# Editing a minibinder against cytochrome c

The target is cytochrome c from Pseudomonadota.

Target sequence: MNGLAAIVVMLVPFSVAAQEADVNAGAARAAVCFSCHGEDGVSKNSTWPNLAGQNSKYLVKQMKDFRDGRRQDPTMEAMARPLSDDDIVNISAYYSSLGRGDSSSGQQNRRR

Starting binder sequence: SIEEELEELAEEVIELADELIELLKEIEKNVPGDDEEVKRYMAYFKAIRKYAIELYKDAKEENEKYKKTVIQIFKPLINSMKYFKKLLEKELQ

Modelled complex:
């Protein structure tokens, strides 16, 4: 067992704080997504899902899965492929921060 | 050829982005309004411009099937940018 290796791994996740989501950078990066998923995260085509208010970790996983081929869709695979991990985190934070267009998800923004 | 079409569409995205940024600068200068909205759209087209370069570089190294997929990504993006361009030109009339 090597405590130094475990510590280094933990320090790398602490550097994740430097990778903390940036919603404003995410909005700019997500601009390429707007033609399909909408700037407000509400798709105008039933073929493409709404992204507004979706769990950010779920979005991160889905985009990584598209990029790595674990989730298959030729268009989303190509779209996700140039995205860095930071891009994916930031885009996910942007869409996650949006209100759902037709939902009372205000409960999640609510005090209760 | 597929390679030629891919390059042409990537260049068109880049050119449209540059045109849209210039139109947004004219709107910021000449039309009273929310400068924050104009700055937001300029940032969007700068990001699209950069992304088009990145997507082209990736696709250039790939097989024909992948290149065709990227061509099909560029086409609706171009159409959306052209539509937005018409809206901006109308604002300047």
């Amino acid at each position: 067992m090597n405590g130094l290796a475990a510590i280094v791994v933990m320090l790398v996740p602490f550097s994740v704080a430097a990778q903390e989501a940036d919603v404003n950078a995410g909005a700019a990066r997500a601009a390429v997504c707007f033609s399909c998923h909408g700037e407000d995260g509400v798709s105008k085509n039933s073929t493409w899902p709404n992204l507004a208010g979706q769990n950010s970790k779920y979005l991160v996983k889905q985009m990584k899965d598209f990029r790595d081929g674990r989730r298959q869709d030729p268009t989303m695979e190509a779209m996700a492929r140039p995205l860095s991990d930071d891009d994916i985190v930031n885009i996910s934070a942007y869409y996650s921060s949006l209100g759902r267009g037709d939902s009372s998800s205000g409960q999640q923004n609510r005090r209760r | 050829s597929i390679e030629e079409e891919l390059e042409e569409l990537a260049e068109e995205v880049i050119e449209l982005a540059d045109e849209l940024i210039e139109l947004l600068k004219e709107i910021e200068k000449n039309v009273p309004g929310d400068d924050e909205e104009v700055k937001r759209y300029m940032a969007y087209f700068k990001a699209i411009r950069k992304y088009a370069i990145e997507l082209y570089k990736d696709a250039k190294e790939e097989n024909e099937k992948y290149k065709k997929t990227v061509i099909q990504i560029f086409k609706p993006l171009i159409n959306s940018m052209k539509y937005f361009k018409k809206l901006l030109e109308k604002e300047l009339q």

All structures and binding effects here are computed estimates that only experiments could confirm.

1. The first variant is Tyr44Phe/Asp58Phe, both in the binder's second helix. The starting design, our first incumbent, has no reliable placement on the target, so neither old residue has known contacts. The pair is expected to lower affinity for the target. Removing a hydroxyl and swapping a charge for an aromatic ring leave the placement uncertain, with no contacts to explain the decline.

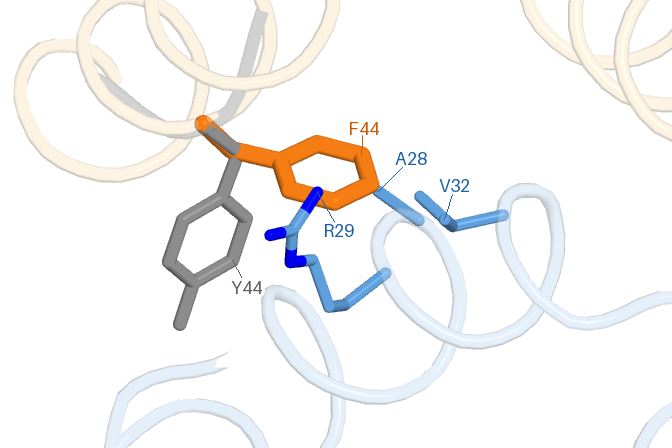
Tyr44Phe near target Ala28, Arg29 and Val32, with the old binder overlaid on the new pose; the old side chain is gray, the new one orange and target residues blue. Each close-up shows one of several predicted models, with close polar atoms joined by dashes; some don't hold up in repeat predictions, and the text doesn't count them.

2. Ala43Lys/Tyr44Leu changes two neighbours in the same helix, again without known partners. The predicted annotation for this pair is affinity-reducing. With an added positive charge and an aliphatic side chain in place of the ring, the binder still finds no definite position, and the cause remains unclear.

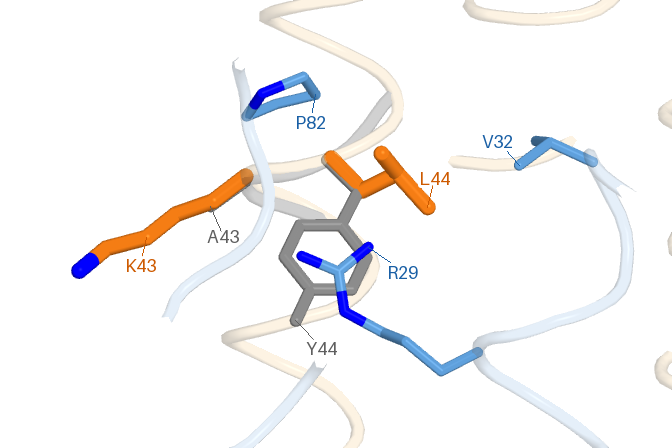
Ala43Lys/Tyr44Leu with target Arg29, Val32 and Pro82, the old binder overlaid on the new pose.

3. Arg40Glu reverses a charge in the second helix, where no contacts can yet be assigned. Relative to the incumbent, it makes the predicted interaction weaker. This variant also lacks a trustworthy binding geometry, so the loss cannot be traced to a particular target residue.

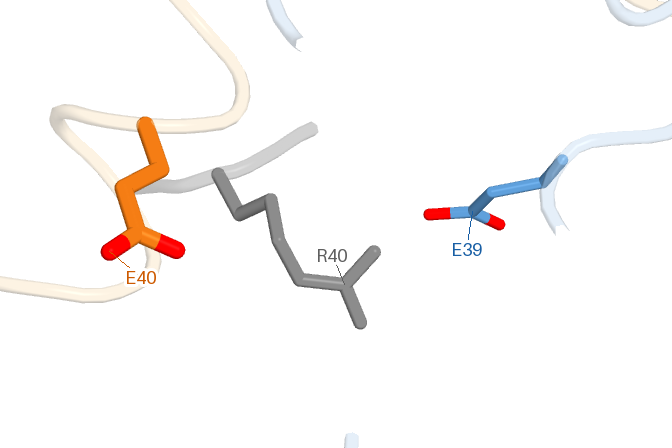
Arg40Glu beside target Glu39.

4. Tyr44Gln/Tyr51Phe replaces two tyrosines in the second helix, neither with an established partner. Our model suggests that the pair greatly enhances recognition of the target, and it becomes the incumbent. The binder now has a defined position: Gln44 rests against target Ala31, and Phe51 against target Val32, Met79 and Pro82. A purely nonpolar ring plausibly suits that greasy patch, though this variant cannot divide the credit between the edits.

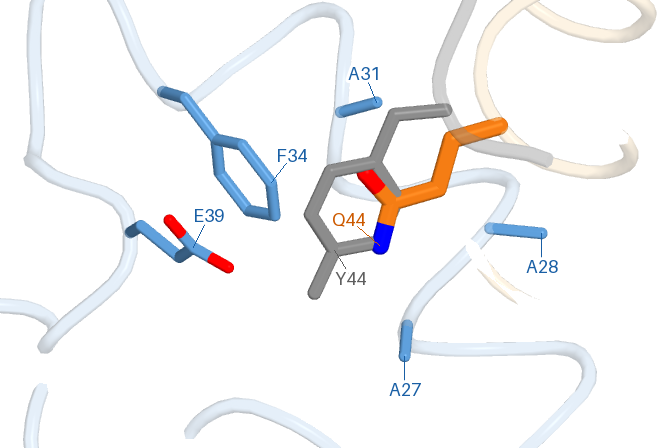
Tyr44Gln among target Ala27, Ala28, Ala31, Phe34 and Glu39.

5. Next comes Ile48Val/Ile73Trp. The binder's Ile48, in the second helix, sits against target Ala31 and Val32, while Ile73, in the third, meets target Thr75 and Met79. The pair is expected to lower affinity sharply. The binder can no longer be placed reliably. Valine may leave a gap, or tryptophan may be too bulky for its site, or both.

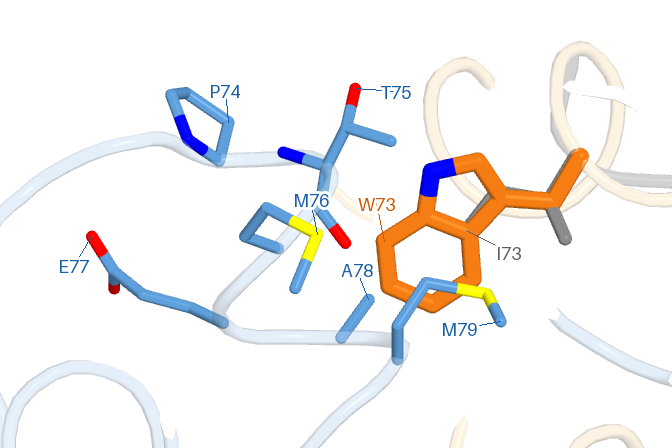
Ile73Trp beside the target stretch from Pro74 to Met79, with the variant overlaid on the earlier design's pose.

6. Ala47Leu/Leu55Trp enlarges two side chains in the second helix. Ala47 only grazes target Ala28 and Arg29, and Leu55 leans on target Ala78. The computed annotation is strongly affinity-reducing. No dependable arrangement of the complex remains. Extra bulk could hold the helix away from the target, although either edit might be responsible.

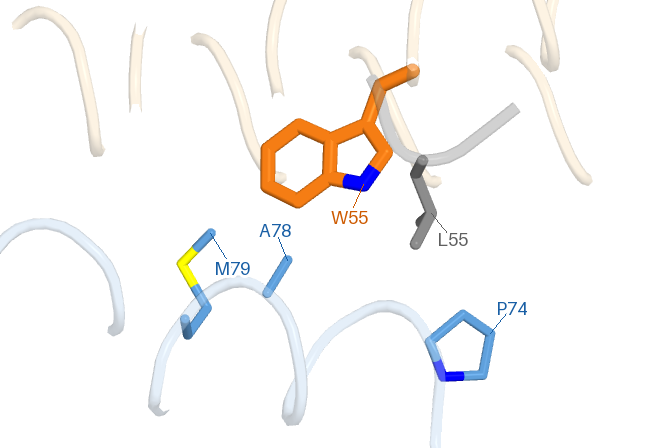
Leu55Trp near target Pro74, Ala78 and Met79.

7. Pro76Ile replaces a proline in the binder's third helix that has no consistent contact with the target. Relative to the incumbent, it makes the predicted interaction stronger, and it is carried forward. Ile76 reaches target Cys36. Elsewhere, binder Ser80 gains a hydrogen bond to target Ser35, and binder Tyr66 takes over from Asp58 against target Arg81. Isoleucine probably helps both by adding nonpolar surface and by restoring the backbone NH that proline lacks, which may steady the helix.

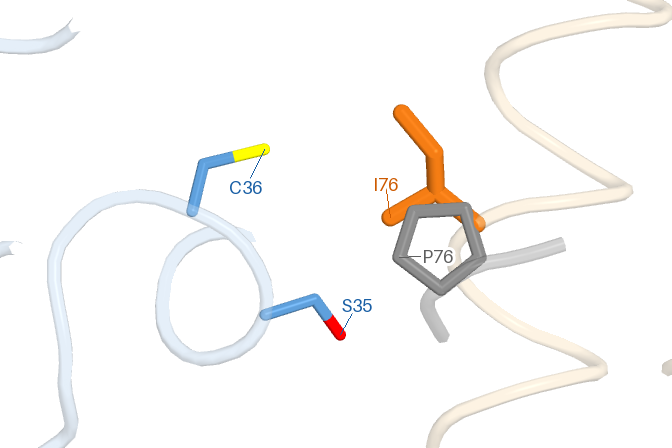
Pro76Ile beside target Ser35 and Cys36.

8. Phe51Tyr puts the hydroxyl back on the ring that lies against target Val32, Met79 and Pro82. Our model suggests that this severely hinders recognition. Yet Tyr51 keeps those partners, adds target Arg29 and Leu83, and donates a hydrogen bond to the backbone of target Met79. Binder Leu55 shifts from target Ala78 to Pro82, and binder Asp58 regains target Arg81. The contacts alone do not explain the loss, but burying a hydroxyl may cost more than its hydrogen bond repays. The result suggests that Tyr51Phe mattered in variant 4.

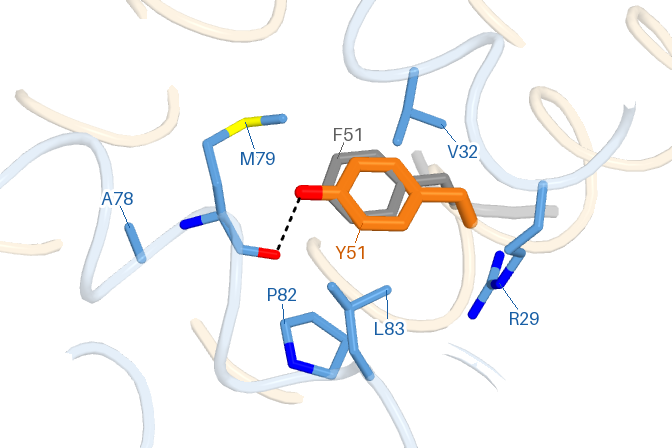
Phe51Tyr among target Arg29, Val32, Ala78, Met79, Pro82 and Leu83.

9. Ala47Leu/Tyr66Ile edits both interface helices. Ala47 lightly brushes target Ala28, Arg29 and Val32, while Tyr66, in the third helix, lies against target Ala78 and Arg81. The pair is expected to lower affinity substantially. The binder loses its defined position, as in the earlier variant with Leu47. That hints at limited room at position 47, but losing the broad ring of Tyr66 could also be responsible.

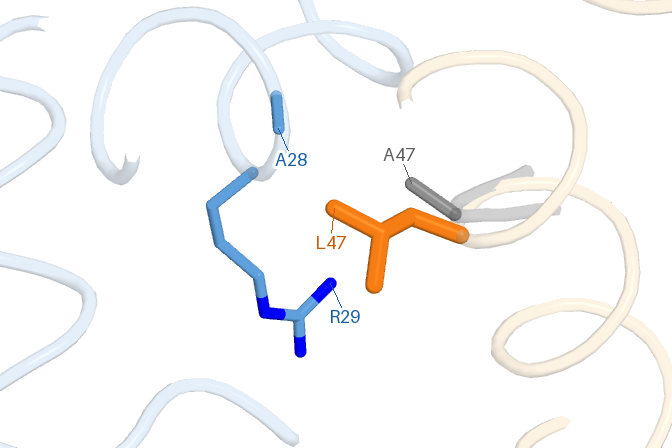
Ala47Leu near target Ala28 and Arg29.

10. Leu55Met/Val70Ala changes two binder residues facing target Ala78: Leu55 is in firm contact with it, and Val70, in the third helix, only skims it. The predicted annotation is strongly affinity-reducing. Met55 touches target Ala78 and Met79, Ala70 has no lasting partner, and binder Thr69 loses target Pro74. A more flexible side chain alongside a smaller one may loosen the fit in this region.

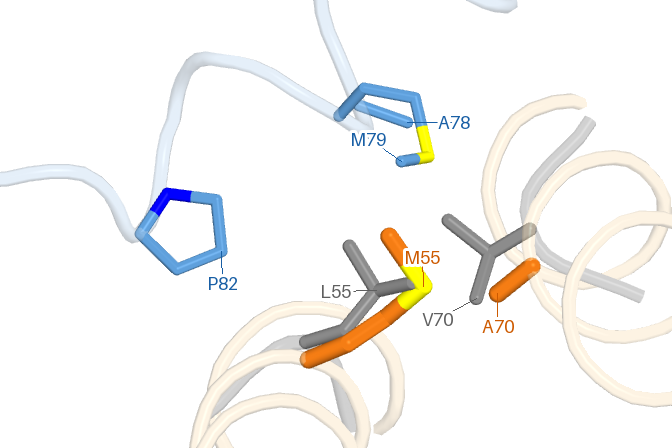
Leu55Met/Val70Ala with target Ala78, Met79 and Pro82.

11. Phe51Leu swaps the ring covering target Val32, Met79 and Pro82 for a smaller, branched side chain. Relative to the incumbent, it makes the predicted interaction much weaker. The binder's placement becomes uncertain after this single edit. Being nonpolar appears insufficient here: taken with the tyrosine result, the site seems to favor a full aromatic ring without a polar tip.

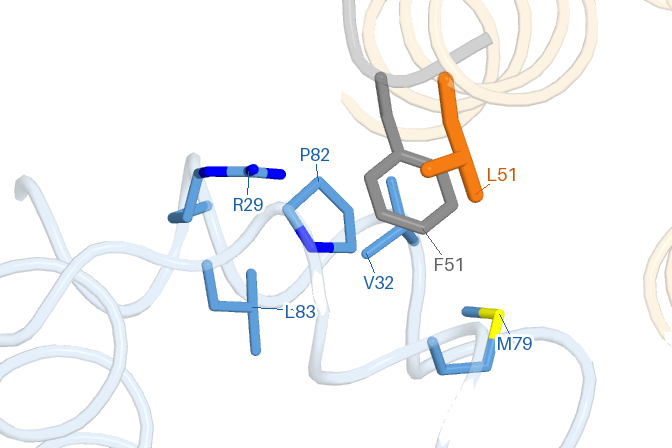
Phe51Leu among target Arg29, Val32, Met79, Pro82 and Leu83.

12. In Leu55Asn/Leu77Ile, the outgoing Leu55 contacts target Ala78, and Leu77, in the binder's third helix, sits at the fringe of target Val32 and Ser35. Our model suggests that the pair greatly hinders recognition. No credible docking position emerges. Asparagine brings a polar amide to a nonpolar contact, and both replacements favor helices less than leucine does, so either could contribute.

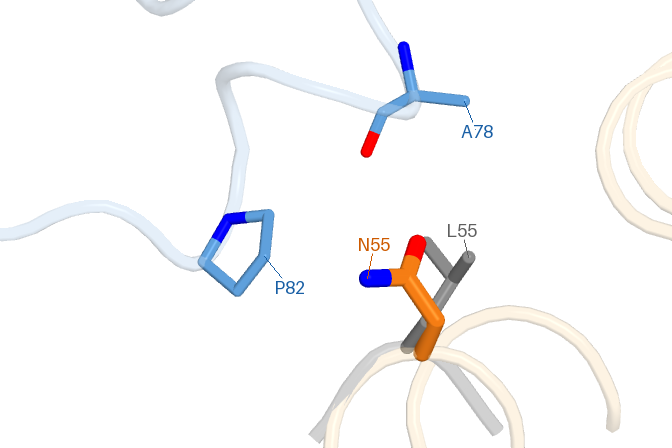
Leu55Asn near target Ala78 and Pro82.

13. Phe51Leu/Asp58Ile combines two edits in the second helix. Phe51 covers target Val32, Met79 and Pro82, while Asp58 has only glancing contact with target Arg81 and Pro82. The pair is expected to lower affinity markedly. Again the complex has no settled geometry. Phe51Leu did this on its own, so we learn only that Ile58 does not compensate.

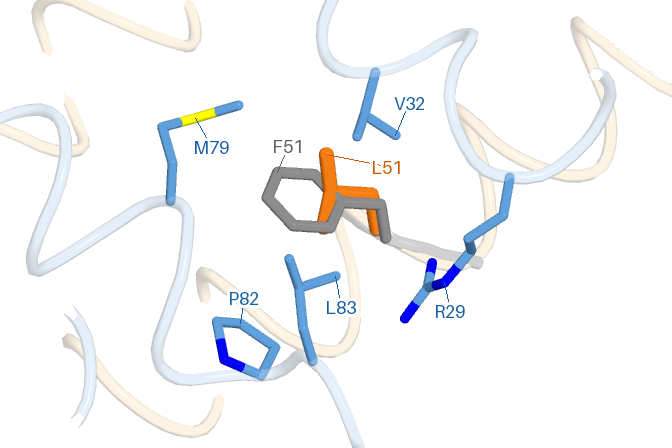
Phe51Leu with target Arg29, Val32, Met79, Pro82 and Leu83, the variant overlaid on the earlier design's pose.

14. Arg40Leu replaces the binder arginine that forms a salt bridge with target Glu39. The computed annotation is affinity-enhancing, and this variant becomes the incumbent. Leu40 settles against target Ala27 and Ala28. Binder Gln44 gains contact with target Ala28 and a hydrogen bond to the backbone of target Ala27, while binder Asp58 replaces Tyr66 against target Arg81. Snug nonpolar contact may be worth more than a salt bridge competing with water. Glutamate, tried here in the starting design, offers neither.

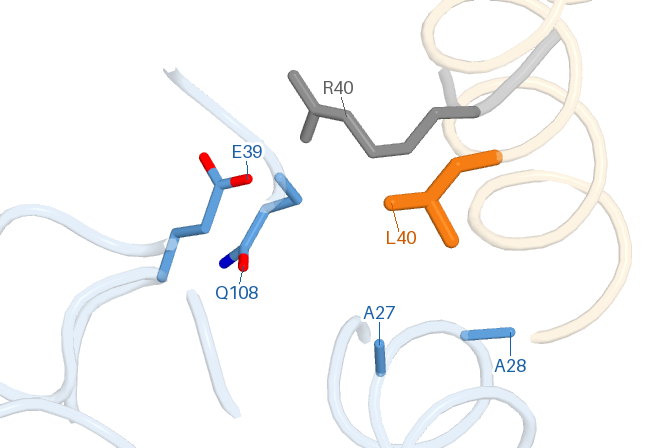
Arg40Leu with target Ala27, Ala28, Glu39 and Gln108.

15. Ile73Met changes the third-helix residue lying against target Thr75 and Met79. Relative to the incumbent, it makes the predicted interaction far weaker. Met73 keeps both partners and adds target Ala78. Binder Tyr66 regains target Arg81, while binder Glu54 loses target Pro82. The contacts offer no clear explanation, though compact, branched isoleucine may fit better and give up less freedom on binding than flexible methionine.

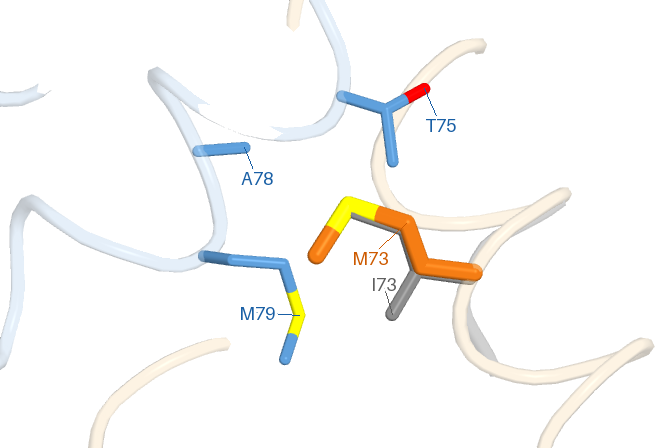
Ile73Met beside target Thr75, Ala78 and Met79.

16. Asp58Ile/Ile73Met alters Asp58, now against target Arg81, along with Ile73, which meets target Thr75 and Met79. Our model suggests that the pair strongly hinders recognition. Ile58 touches target Arg81 and Pro82, and Met73 again adds target Ala78. Binder Leu55 slides from target Ala78 to Pro82, which binder Glu54 no longer reaches. Met73 alone could account for the drop, so the effect of removing the negative charge at position 58 stays unresolved.

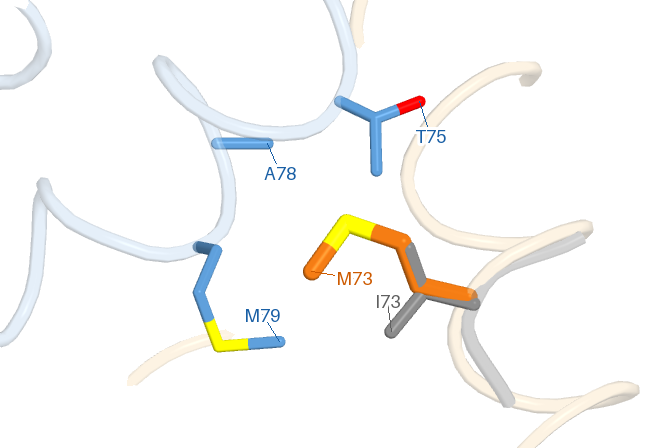
Ile73Met, in the variant that also carries Asp58Ile, with target Thr75, Ala78 and Met79.

17. Tyr41Arg/Ser80Phe replaces Tyr41, which just brushes target Glu39 from the second helix, and Ser80, which hydrogen-bonds to target Ser35 from the third. The pair is expected to raise affinity, and it becomes the incumbent. Arg41 forms a salt bridge with target Glu39, restoring the pairing given up at position 40. Phe80 trades the hydrogen bond for contact with target Phe34 and Ser35. Charge matching and added aromatic surface are both plausible benefits, but neither is tested alone.

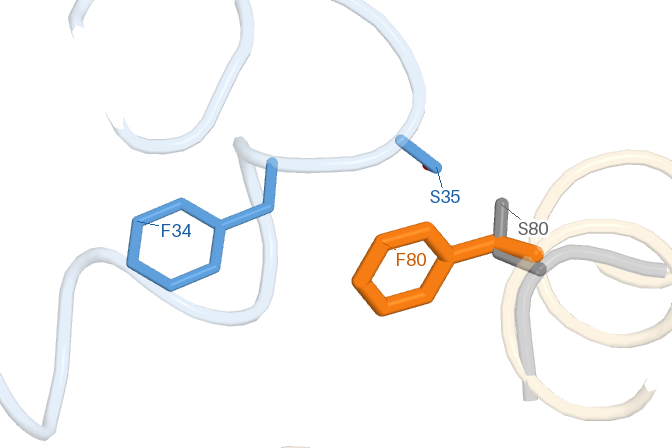
Ser80Phe beside target Phe34 and Ser35.

18. Thr69Ile/Ile73Met changes residues about a turn apart in the third helix. Thr69 touches target Pro74, and Ile73 touches target Thr75 and Met79. The predicted annotation is strongly affinity-reducing. Both new side chains keep those partners, with Ile69 adding target Thr75 and Met73 adding target Ala78. Methionine is the likely culprit, given its effect alone, and the wider contact of Ile69 does not offset it.

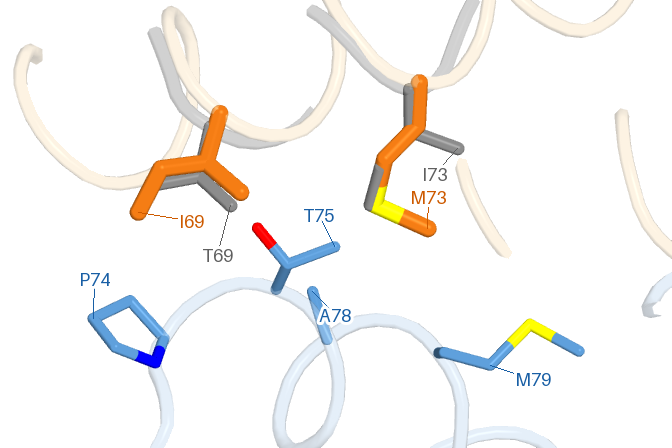
Thr69Ile/Ile73Met with target Pro74, Thr75, Ala78 and Met79.

19. Glu8Ala removes a charge from the binder's first helix, at a position with no regular target partner. Relative to the incumbent, it makes the predicted interaction neither appreciably stronger nor weaker, and it is not kept. Ala8 also stays clear of the target, which probably explains the indifference.

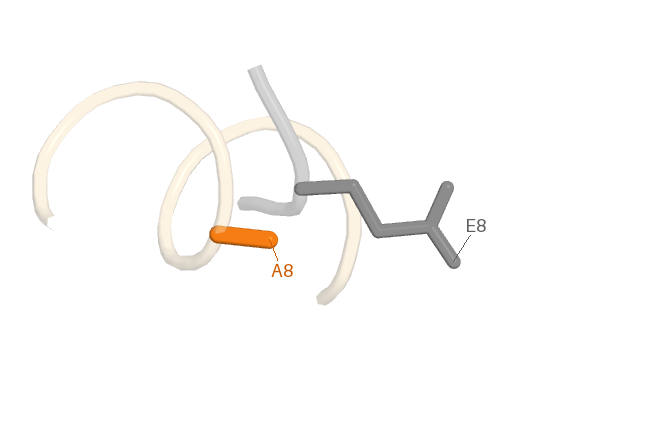
Glu8Ala, with no target residue close enough to be drawn.

The best design overall is variant 17, which carries Arg40Leu/Tyr41Arg/Tyr44Gln/Tyr51Phe/Pro76Ile/Ser80Phe. It is predicted to bind far better than the starting design, and its interface is modelled with confidence.

Final binder sequence: SIEEELEELAEEVIELADELIELLKEIEKNVPGDDEEVKLRMAQFKAIRKFAIELYKDAKEENEKYKKTVIQIFKILINFMKYFKKLLEKELQ

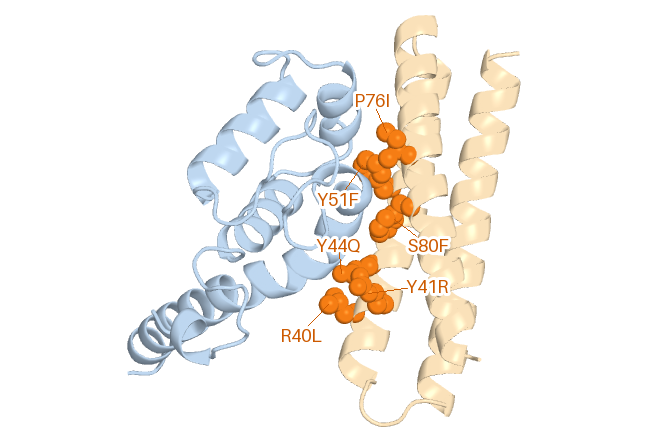
The final complex, with the target pale blue, the binder pale orange and side chains that differ from the start shown as orange spheres.

So what does this target want? The predictions favor well-fitted nonpolar side chains, presented by the binder's second and third helices. The clearest preferences are phenylalanine at position 51, over target Val32, Met79 and Pro82, and isoleucine at 73, against target Thr75 and Met79. Single edits also support leucine at 40, against target Ala27 and Ala28, and isoleucine at 76, which ends up touching target Ser35, Cys36 and Trp48.

Further contact comes from binder Ile48 on target Ala31 and Val32, binder Leu55 and Tyr66 on target Ala78, binder Thr69 on target Pro74, and binder Phe80 on target Phe34 and Ser35. These positions were only changed in pairs, so their individual requirements are less certain.

Polar residues complete the modelled interface where they have partners. Binder Gln44 hydrogen-bonds to the backbone of target Ala27 while lying against target Ala28, Ala31 and Phe34. Binder Arg41 pairs with target Glu39. Target Arg81 is met by binder Asp58 and by a salt bridge from Glu62 in a binder loop.

The predictions argue against tyrosine or leucine at binder position 51, methionine at 73, proline at 76 and glutamate at 40. More tentatively, they discourage enlarging Ala47 or replacing Leu55. They also favor fit over reach: Tyr51 and Met73 each touch more of the target than the residues they replace, yet both are predicted to bind much more weakly.